The surface this binder covers on eL14, a large ribosomal subunit protein from pea, runs from an extended N-terminal segment, across a patch of hydrophobic and basic side chains, to a loop bearing a tyrosine. The binder is an 86-residue miniprotein that lays its second strand along that N-terminal segment.

Target sequence: MPFKRFVEIGRVALINYGKDYGRLVVIVDVIDQTRALVDAPDMERSPINFKRLSLTDLKIDIKRVPKKKDLIKALEAADVKNKWAKSSWGRKLIVKKTRAALNDFDRFKIMLAKIKRAAGVRQELAKLKKTAA

Starting binder: GPSKPFTQPFMIYDPETGKWYQVDIEDVYSFEEALEKFKEEFDVLSESSEVEEEDGYTRTFYDFRIRDKRTGKYLLAMASEIKELN

Backbone model:
């Protein structure tokens, strides 16, 4: 029998589609039959369709539509970041983000090589300007 | 090595209570396998789908009319399948 997780105020969810894929958010309101209002410390509070959310086991104790500071307090009090990091789902996402960051570091290395080559060109140009002067 | 298993969520709406909830089908290797396991608990009475394309992948959104085999309740379910090109 699969466990049920309800859409409700204080439910911690994961965005499962679009640009914010993999972002952890909190349901702060249920707008209508198809949409929730979600928020997190590092985002603007926004509506989202329930089909774009995957619910976690985590829930925090908040009022409907709390102030951002109260939301942050509740997330810290419930230790959501640590509980998420220890979960199997959270661990898998952390590994995926770590590998993506390494790929970004490799892209950064390529960018540095391009900058280095351009600096070499500027250095040679500076030599030519000194000779011409 | 073997494919990595994943968890397929199904978002379910109960019109009698007006509540949404999620049921996870764990340790599957495809959407088709997830749906087979889902059908162990729910009769799928009808299905419709819509495909969206984004850079590098497609996503199929499914809407199901279902019946809970245990309770006899008529419910709605939503799920999506991603075909990634990475």
């Amino acid at each position: 029998m699969p466990f049920k997780r309800f859409v409700e105020i204080g439910r911690v969810a994961l965005i499962n589609y679009g640009k914010d894929y993999g972002r952890l958010v909190v349901i702060v309101d249920v707008i209508d039959q198809t949409r929730a209002l979600v928020d997190a410390p590092d985002m603007e509070r926004s509506p989202i369709n329930f089909k774009r959310l995957s619910l976690t086991d985590l829930k925090i104790d908040i009022k409907r539509v709390p102030k951002k500071k109260d939301l942050i307090k509740a997330l810290e009090a419930a230790d959501v970041k640590n509980k998420w990091a220890k979960s199997s789902w959270g661990r898998k996402l952390i590994v995926k983000k770590t590998r993506a960051a390494l790929n970004d570091f490799d892209r950064f290395k390529i960018m540095l090589a391009k900058i280095k080559r351009a600096a070499g060109v500027r250095q040679e140009l500076a030599k030519l300007k000194k000779t011409a002067a | 090595g073997p494919s990595k298993p994943f968890t397929q969520p199904f978002m379910i709406y109960d019109p009698e209570t007006g509540k949404w909830y999620q049921v996870d089908i764990e340790d599957v290797y495809s959407f088709e396998e997830a749906l087979e396991k889902f059908k162990e608990e729910f009769d799928v009475l009808s299905e419709s789908s819509e495909v969206e394309e984004e850079d590098g992948y497609t996503r199929t959104f499914y809407d199901f009319r279902i019946r809970d085999k245990r309770t006899g309740k008529y419910l709605l379910a939503m799920a999506s399948e991603i075909k990634e090109l990475n």

Every structure and binding effect here comes from computation, and none has been measured. Each mutant is built on and compared with the baseline, the best design so far. Mutations are always in the binder, and target residues are marked as such.

What does Q22M/V23E do on the second strand? The predicted effect is negative. In the baseline, Q22 pairs backbone to backbone with target R5 and hydrogen-bonds to the backbone of target L55, while V23 rests on target P2. Losing the amide or putting a charge beside proline could each hurt, but the mutant has no reliable modelled position to check.

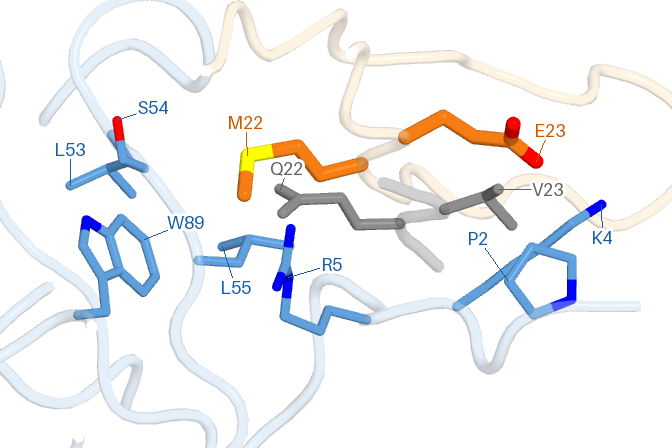
Q22M/V23E near target P2, R5, S54 and L55, with old side chains in gray, new ones in orange and target residues in blue. These views use one predicted model apiece and draw its polar contacts as dashes; only those that persist from model to model count as bonds in the text.

How about Q22V/R59W? This mutant is less likely to bind, by the model, and its placement is uncertain. Valine cannot supply glutamine's side-chain hydrogen bond, and tryptophan replaces a fourth-strand arginine that bonds to the backbone of target N16 and lies against target Y17. The pair does not separate the two effects.

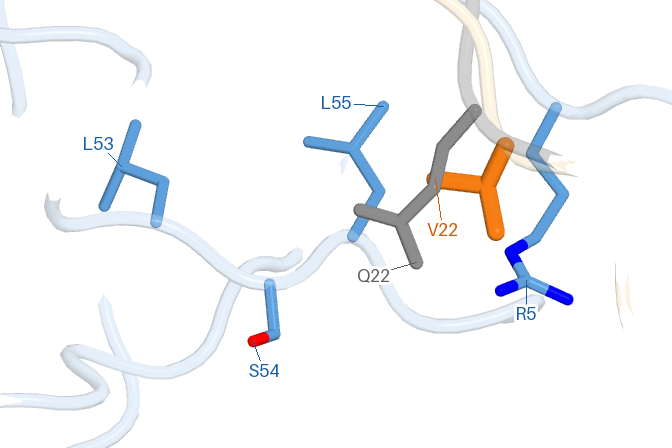
Q22V beside target R5, S54 and L55.

What happens with Y13H/E54Y? The predicted effect is negative. Y13, on the first strand, hydrogen-bonds to target Q33, and E54, on the third, to target Y17. Both replacements can form hydrogen bonds but have a different reach, which may matter, though the modelled complex is too uncertain to say.

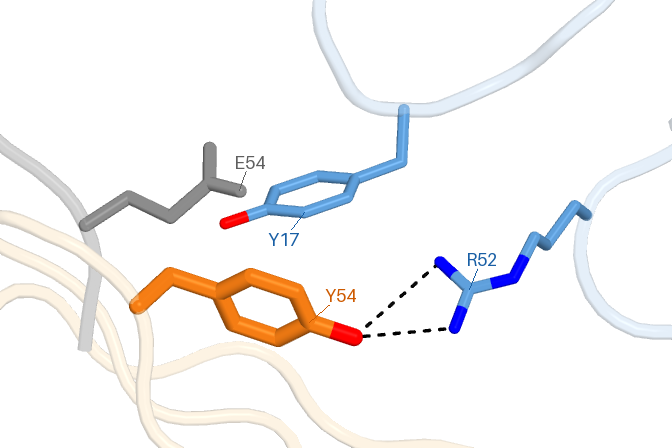
E54Y beside target Y17 and R52.

How does W20I/T58L fare? The model makes it far more likely to bind, and it becomes the baseline. On the second strand, I20 keeps tryptophan's backbone pairing with target V7 and its packing against target V7, Q33 and F50. L58, on the fourth strand, has no lasting target contact, like the threonine before it.

Positions 13 and 20 lose their hydrogen bonds to target Q33, but D63 gains a salt bridge to target K51, F61 reaches target R52 and M78 meets target T34. A smaller hydrophobic residue may let the sheet settle closer, although neither mutation can take the credit alone.

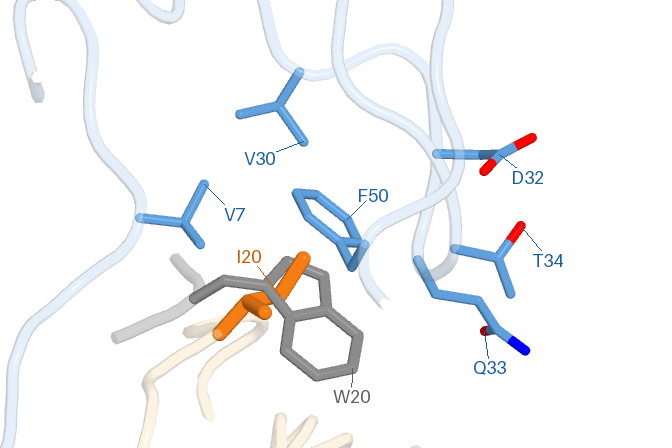
W20I among target V7, Q33, T34 and F50.

What follows from D24L/R59D? The predicted effect is strongly negative, with no dependable binding geometry. Leucine cannot keep the second-strand salt bridge from D24 to target R5, and a short acid replaces the arginine lying on target Y17. Either change could be responsible.

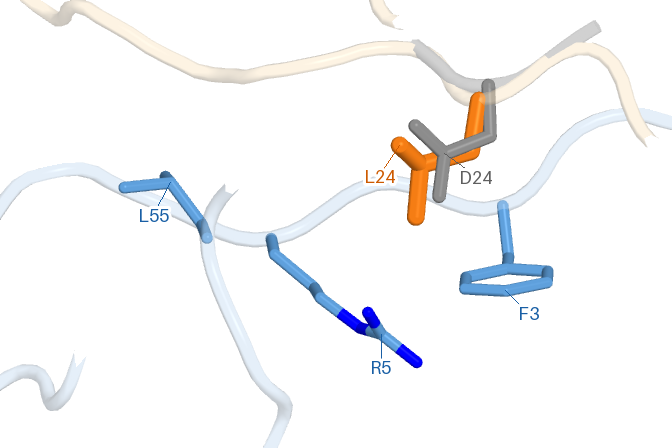
D24L near target F3, R5 and L55.

And E52W/F61Q, on the third and fourth strands? Binding becomes much less likely in the model, which cannot place the binder with confidence. E52 normally hydrogen-bonds to target Y17 and forms a salt bridge with target R52, while F61 contacts target Y17, K51 and R52. Removing both the charge and that ring plausibly spoils the match to this aromatic, basic patch.

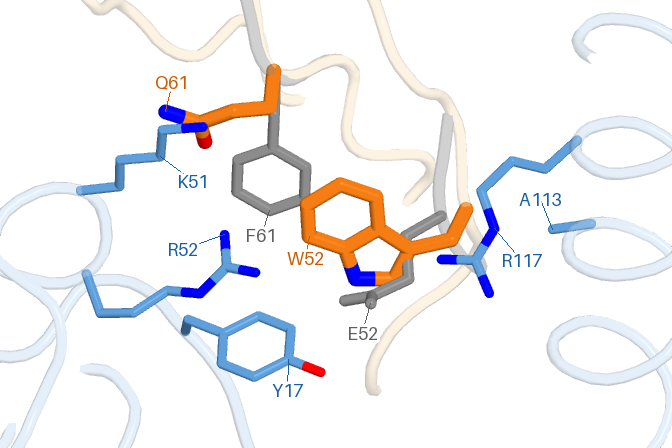
E52W/F61Q with target Y17, K51 and R52, the old binder overlaid on the new pose.

Does E41D/D55A change anything? The predicted effect is about neutral, so the baseline stays. In the helix, the shorter D41 only grazes target P2, which glutamate rested against, and loop residue 55 gives up a faint contact with target K19. E52 loses its hydrogen bond to target Y17 as I82 gains contact with that ring, perhaps an even trade.

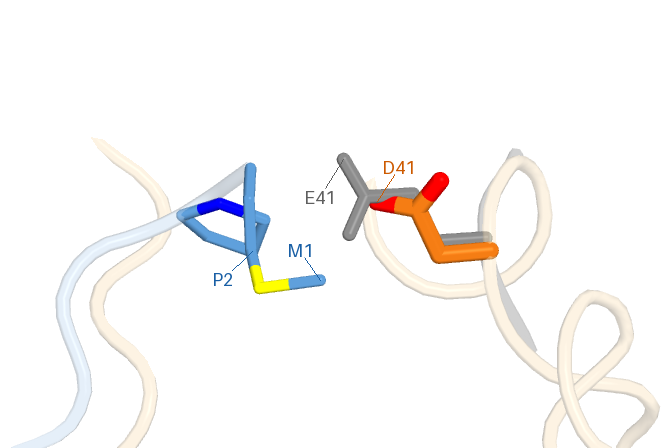
E41D beside target M1 and P2.

What about E41F at the same helix position? The predicted effect is positive, and F41 is carried forward. Where glutamate contacts only target P2, phenylalanine covers target M1 as well, and a nonpolar ring probably suits those nonpolar residues. A close approach between like charges, binder K4 and target R99, also disappears, though it does so in the neutral E41D/D55A too.

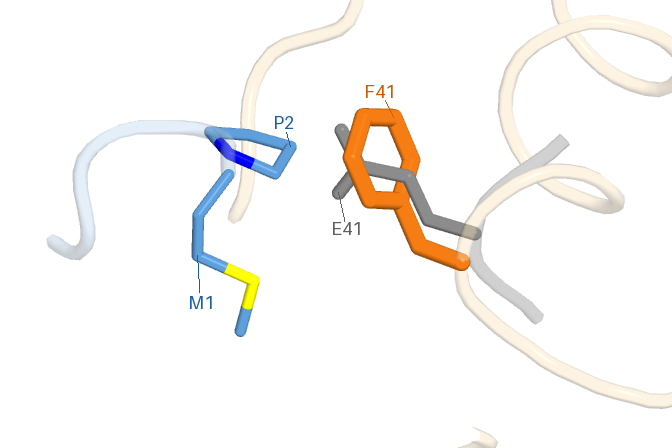
E41F beside target M1 and P2.

Where does E52D/R59W land? It is about as likely to bind as the baseline, by the model, and is not kept. Position 52 swaps a salt bridge with target R52 for a hydrogen bond to target Y17. W59 loses arginine's hydrogen bonds to target N16 and K51 but still lies on target Y17. This tolerance hints that Q22V was the costly half of Q22V/R59W, though the backgrounds differ.

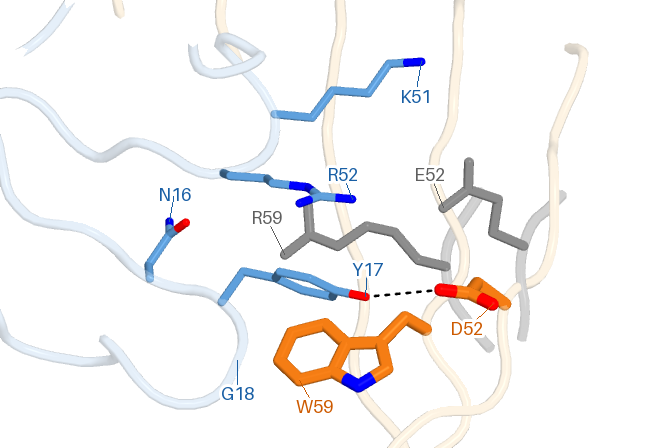
E52D/R59W around target N16, Y17, K51 and R52.

What does D55Q do in the loop? The prediction hardly moves. Aspartate has no stable partner in this baseline, and glutamine only brushes target G18 and K19, apparently too lightly to matter.

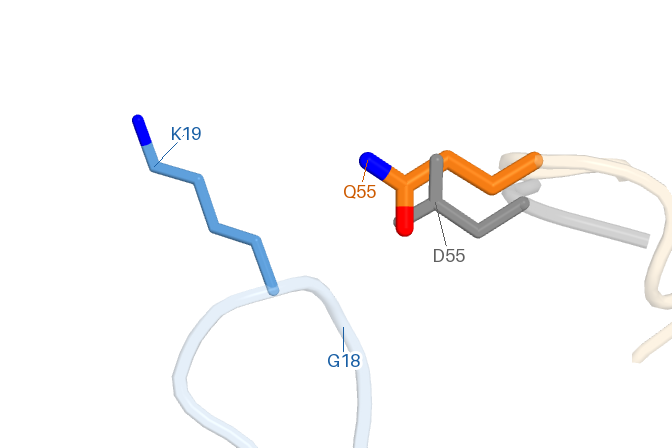
D55Q near target G18 and K19.

How does the model treat E54F/R59V? The predicted effect is roughly neutral. F54 gives up glutamate's contacts with target Y17 and lies on target G18 and K19, while V59 stays against target Y17 without arginine's hydrogen bonds. New packing may offset the lost polar contacts.

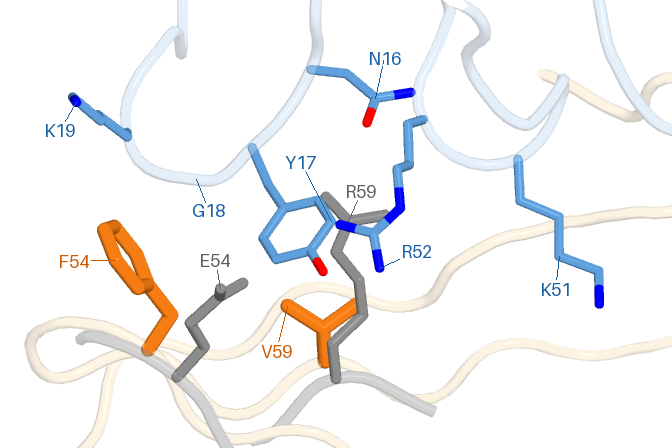
E54F/R59V around target N16, Y17, G18 and K19.

What comes of Y21E/D68W? This mutant is far less likely to bind, by the model. On the second strand, Y21 lies against target K4 and F6, whereas E21 contacts target M1 and F6. Fourth-strand W68 presses on target M1, which aspartate only skimmed, and F41 loses both target M1 and P2. The missing tyrosine ring, competition for the target's N-terminus, or both could explain it.

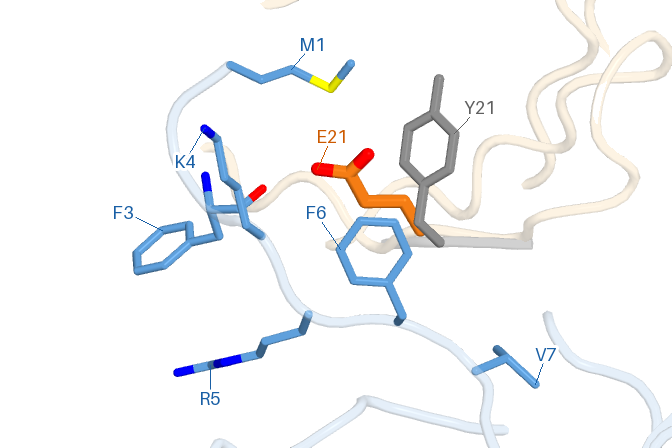
Y21E near target M1, K4 and F6.

Does K19Y, on the same strand, make a difference? Predicted binding is essentially unchanged. Lysine and tyrosine both lean on target F6, so lysine's hydrocarbon stem may already provide what this contact needs.

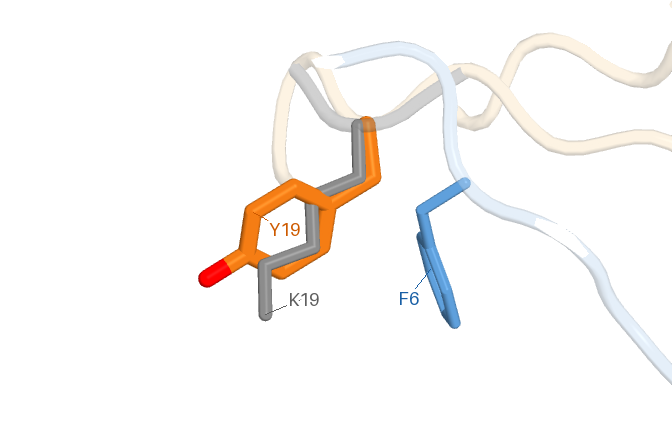
K19Y beside target F6.

What is the effect of Y13N? It is negative in the prediction. Asparagine touches target Q33 as tyrosine does, but M78 loses target T34 and E54 loses target Y17. The large ring may help seat the sheet, since the local contact alone does not explain the drop.

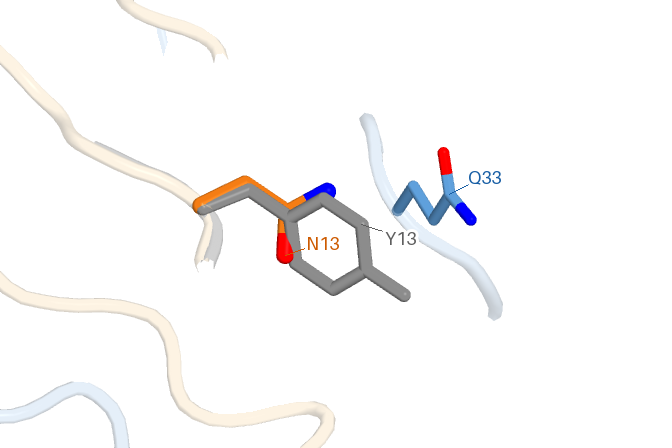
Y13N beside target Q33.

How about M11L, on the first strand? The predicted effect is strongly negative. Methionine spans target F50 and L55, while leucine reaches only the former, and contacts from F61 to target R52 and M78 to target T34 disappear. Both side chains are hydrophobic, so methionine's length and flexibility seem to be what this spot needs.

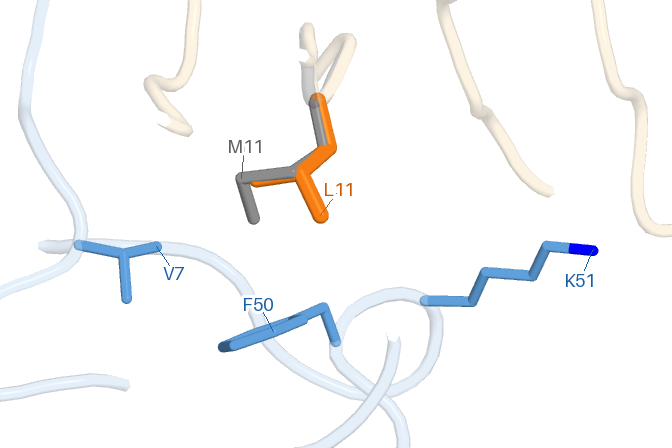
M11L with target V7, F50 and K51, the old binder overlaid on the new pose.

What does D55A/Y57M bring? The model finds it more likely to bind, and both mutations join the baseline. Neither original residue holds a steady contact. Now loop residue A55 sits on target G18 and K19, and fourth-strand M57 fits against target Y17, G18 and Y21. The backbones of binder residues 52, 53, 54 and 57 also hydrogen-bond to target Y17.

Flexible methionine may let this turn close around the target's loop. D55A was neutral alongside E41D, which points toward Y57M without isolating it.

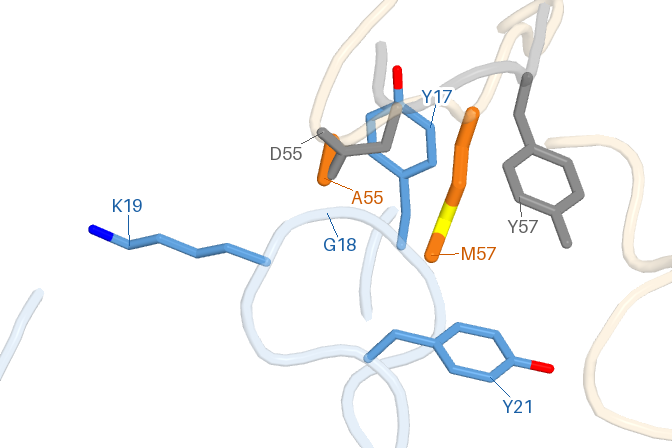
D55A/Y57M around target Y17, G18, K19 and Y21.

What happens with R59Q? The predicted effect is negative. Arginine bonds to target N16 and lies along target Y17, whereas glutamine bonds to target R52, and the backbone bonds from binder residues 52 to 54 to target Y17 vanish. Tryptophan and valine both kept contact with that ring in their neutral pairs, suggesting that packing matters more here than positive charge.

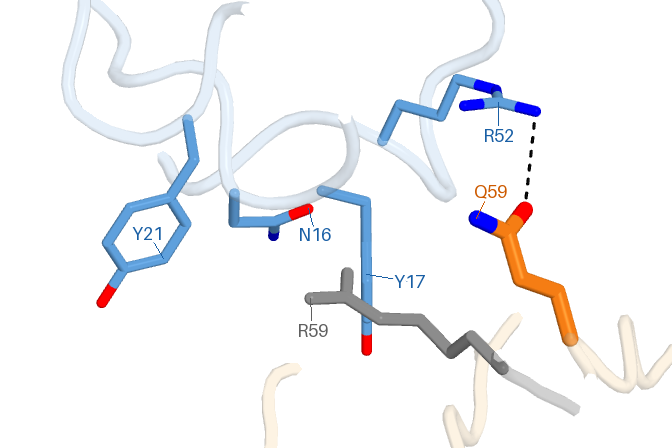
R59Q near target N16, Y17 and R52.

How does Y21D compare? By the model, it is much less likely to bind. Aspartate keeps contact with target F6 but loses target K4, and the strand's neighbors shift: binder K19 leaves target F6 and I20 leaves target Q33, although D24 gains a backbone bond to target F3. Together with Y21E/D68W, this suggests that an acid cannot replace the ring's broad surface, even near a lysine.

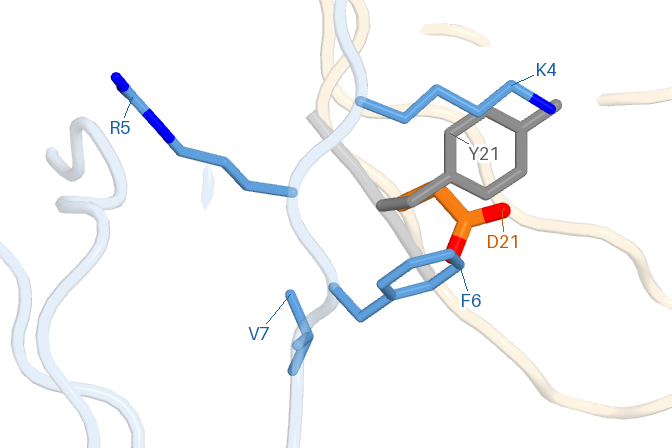
Y21D near target K4 and F6.

And Y13T/Y62A? The predicted effect is negative. T13 still touches target Q33, while A62, on the fourth strand, drops a marginal contact with target K51. Elsewhere, M11 loses target F50 and the E52 salt bridge moves from target R52 to K51. The result fits a preference for tyrosine at position 13, but Y62A may contribute.

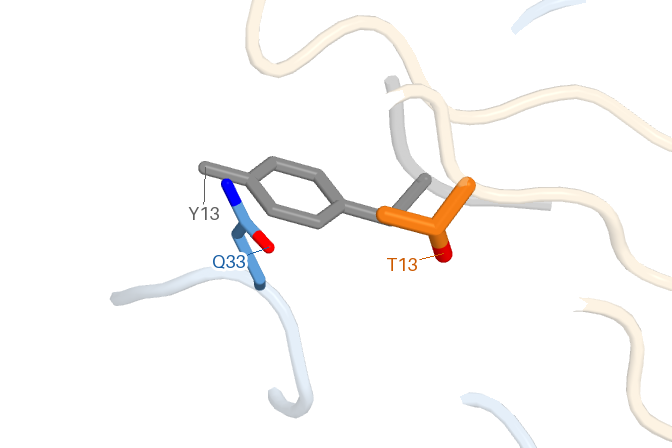
Y13T beside target Q33.

The best design of the series carries W20I/E41F/D55A/Y57M/T58L. It has a confidently modelled interface and is predicted to be far more likely to bind than the start.

Final binder: GPSKPFTQPFMIYDPETGKIYQVDIEDVYSFEEALEKFKEFFDVLSESSEVEEEAGMLRTFYDFRIRDKRTGKYLLAMASEIKELN

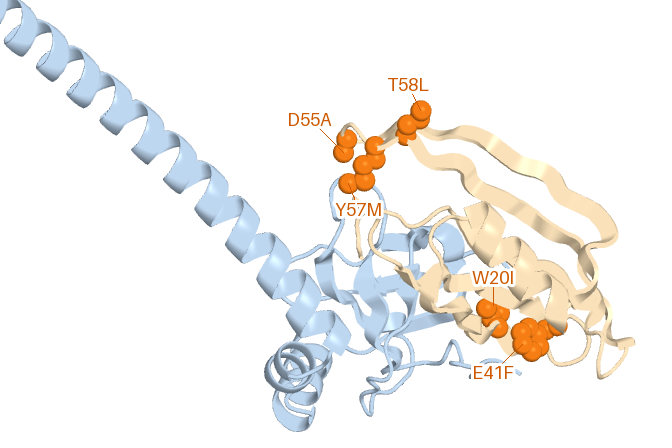
The whole final complex, with the target in pale blue, the binder in pale orange and side chains that differ from the start as orange spheres.

Against this target, the predictions favor a strand whose backbone pairs with target V7 and R5 through binder positions 20 and 22. Around it they favor methionine at 11 to span target F50 and L55, tyrosines at 13 and 21, and phenylalanine at 41 over target M1 and P2. Isoleucine at 20 with leucine at 58, glutamine at 22 and an acid at 24 facing target R5 also look preferable, though that evidence comes from paired mutations.

At target Y17, the predictions favor a close wrap: alanine at 55 with methionine at 57, a side chain at 59 that lies against the ring, and probably phenylalanine at 61 with an acid at 52. Positions 19 and 54 allow some variation. The changes to avoid, by the model, are an acid at 21, leucine at 11, smaller polar residues at 13, and glutamine at 59.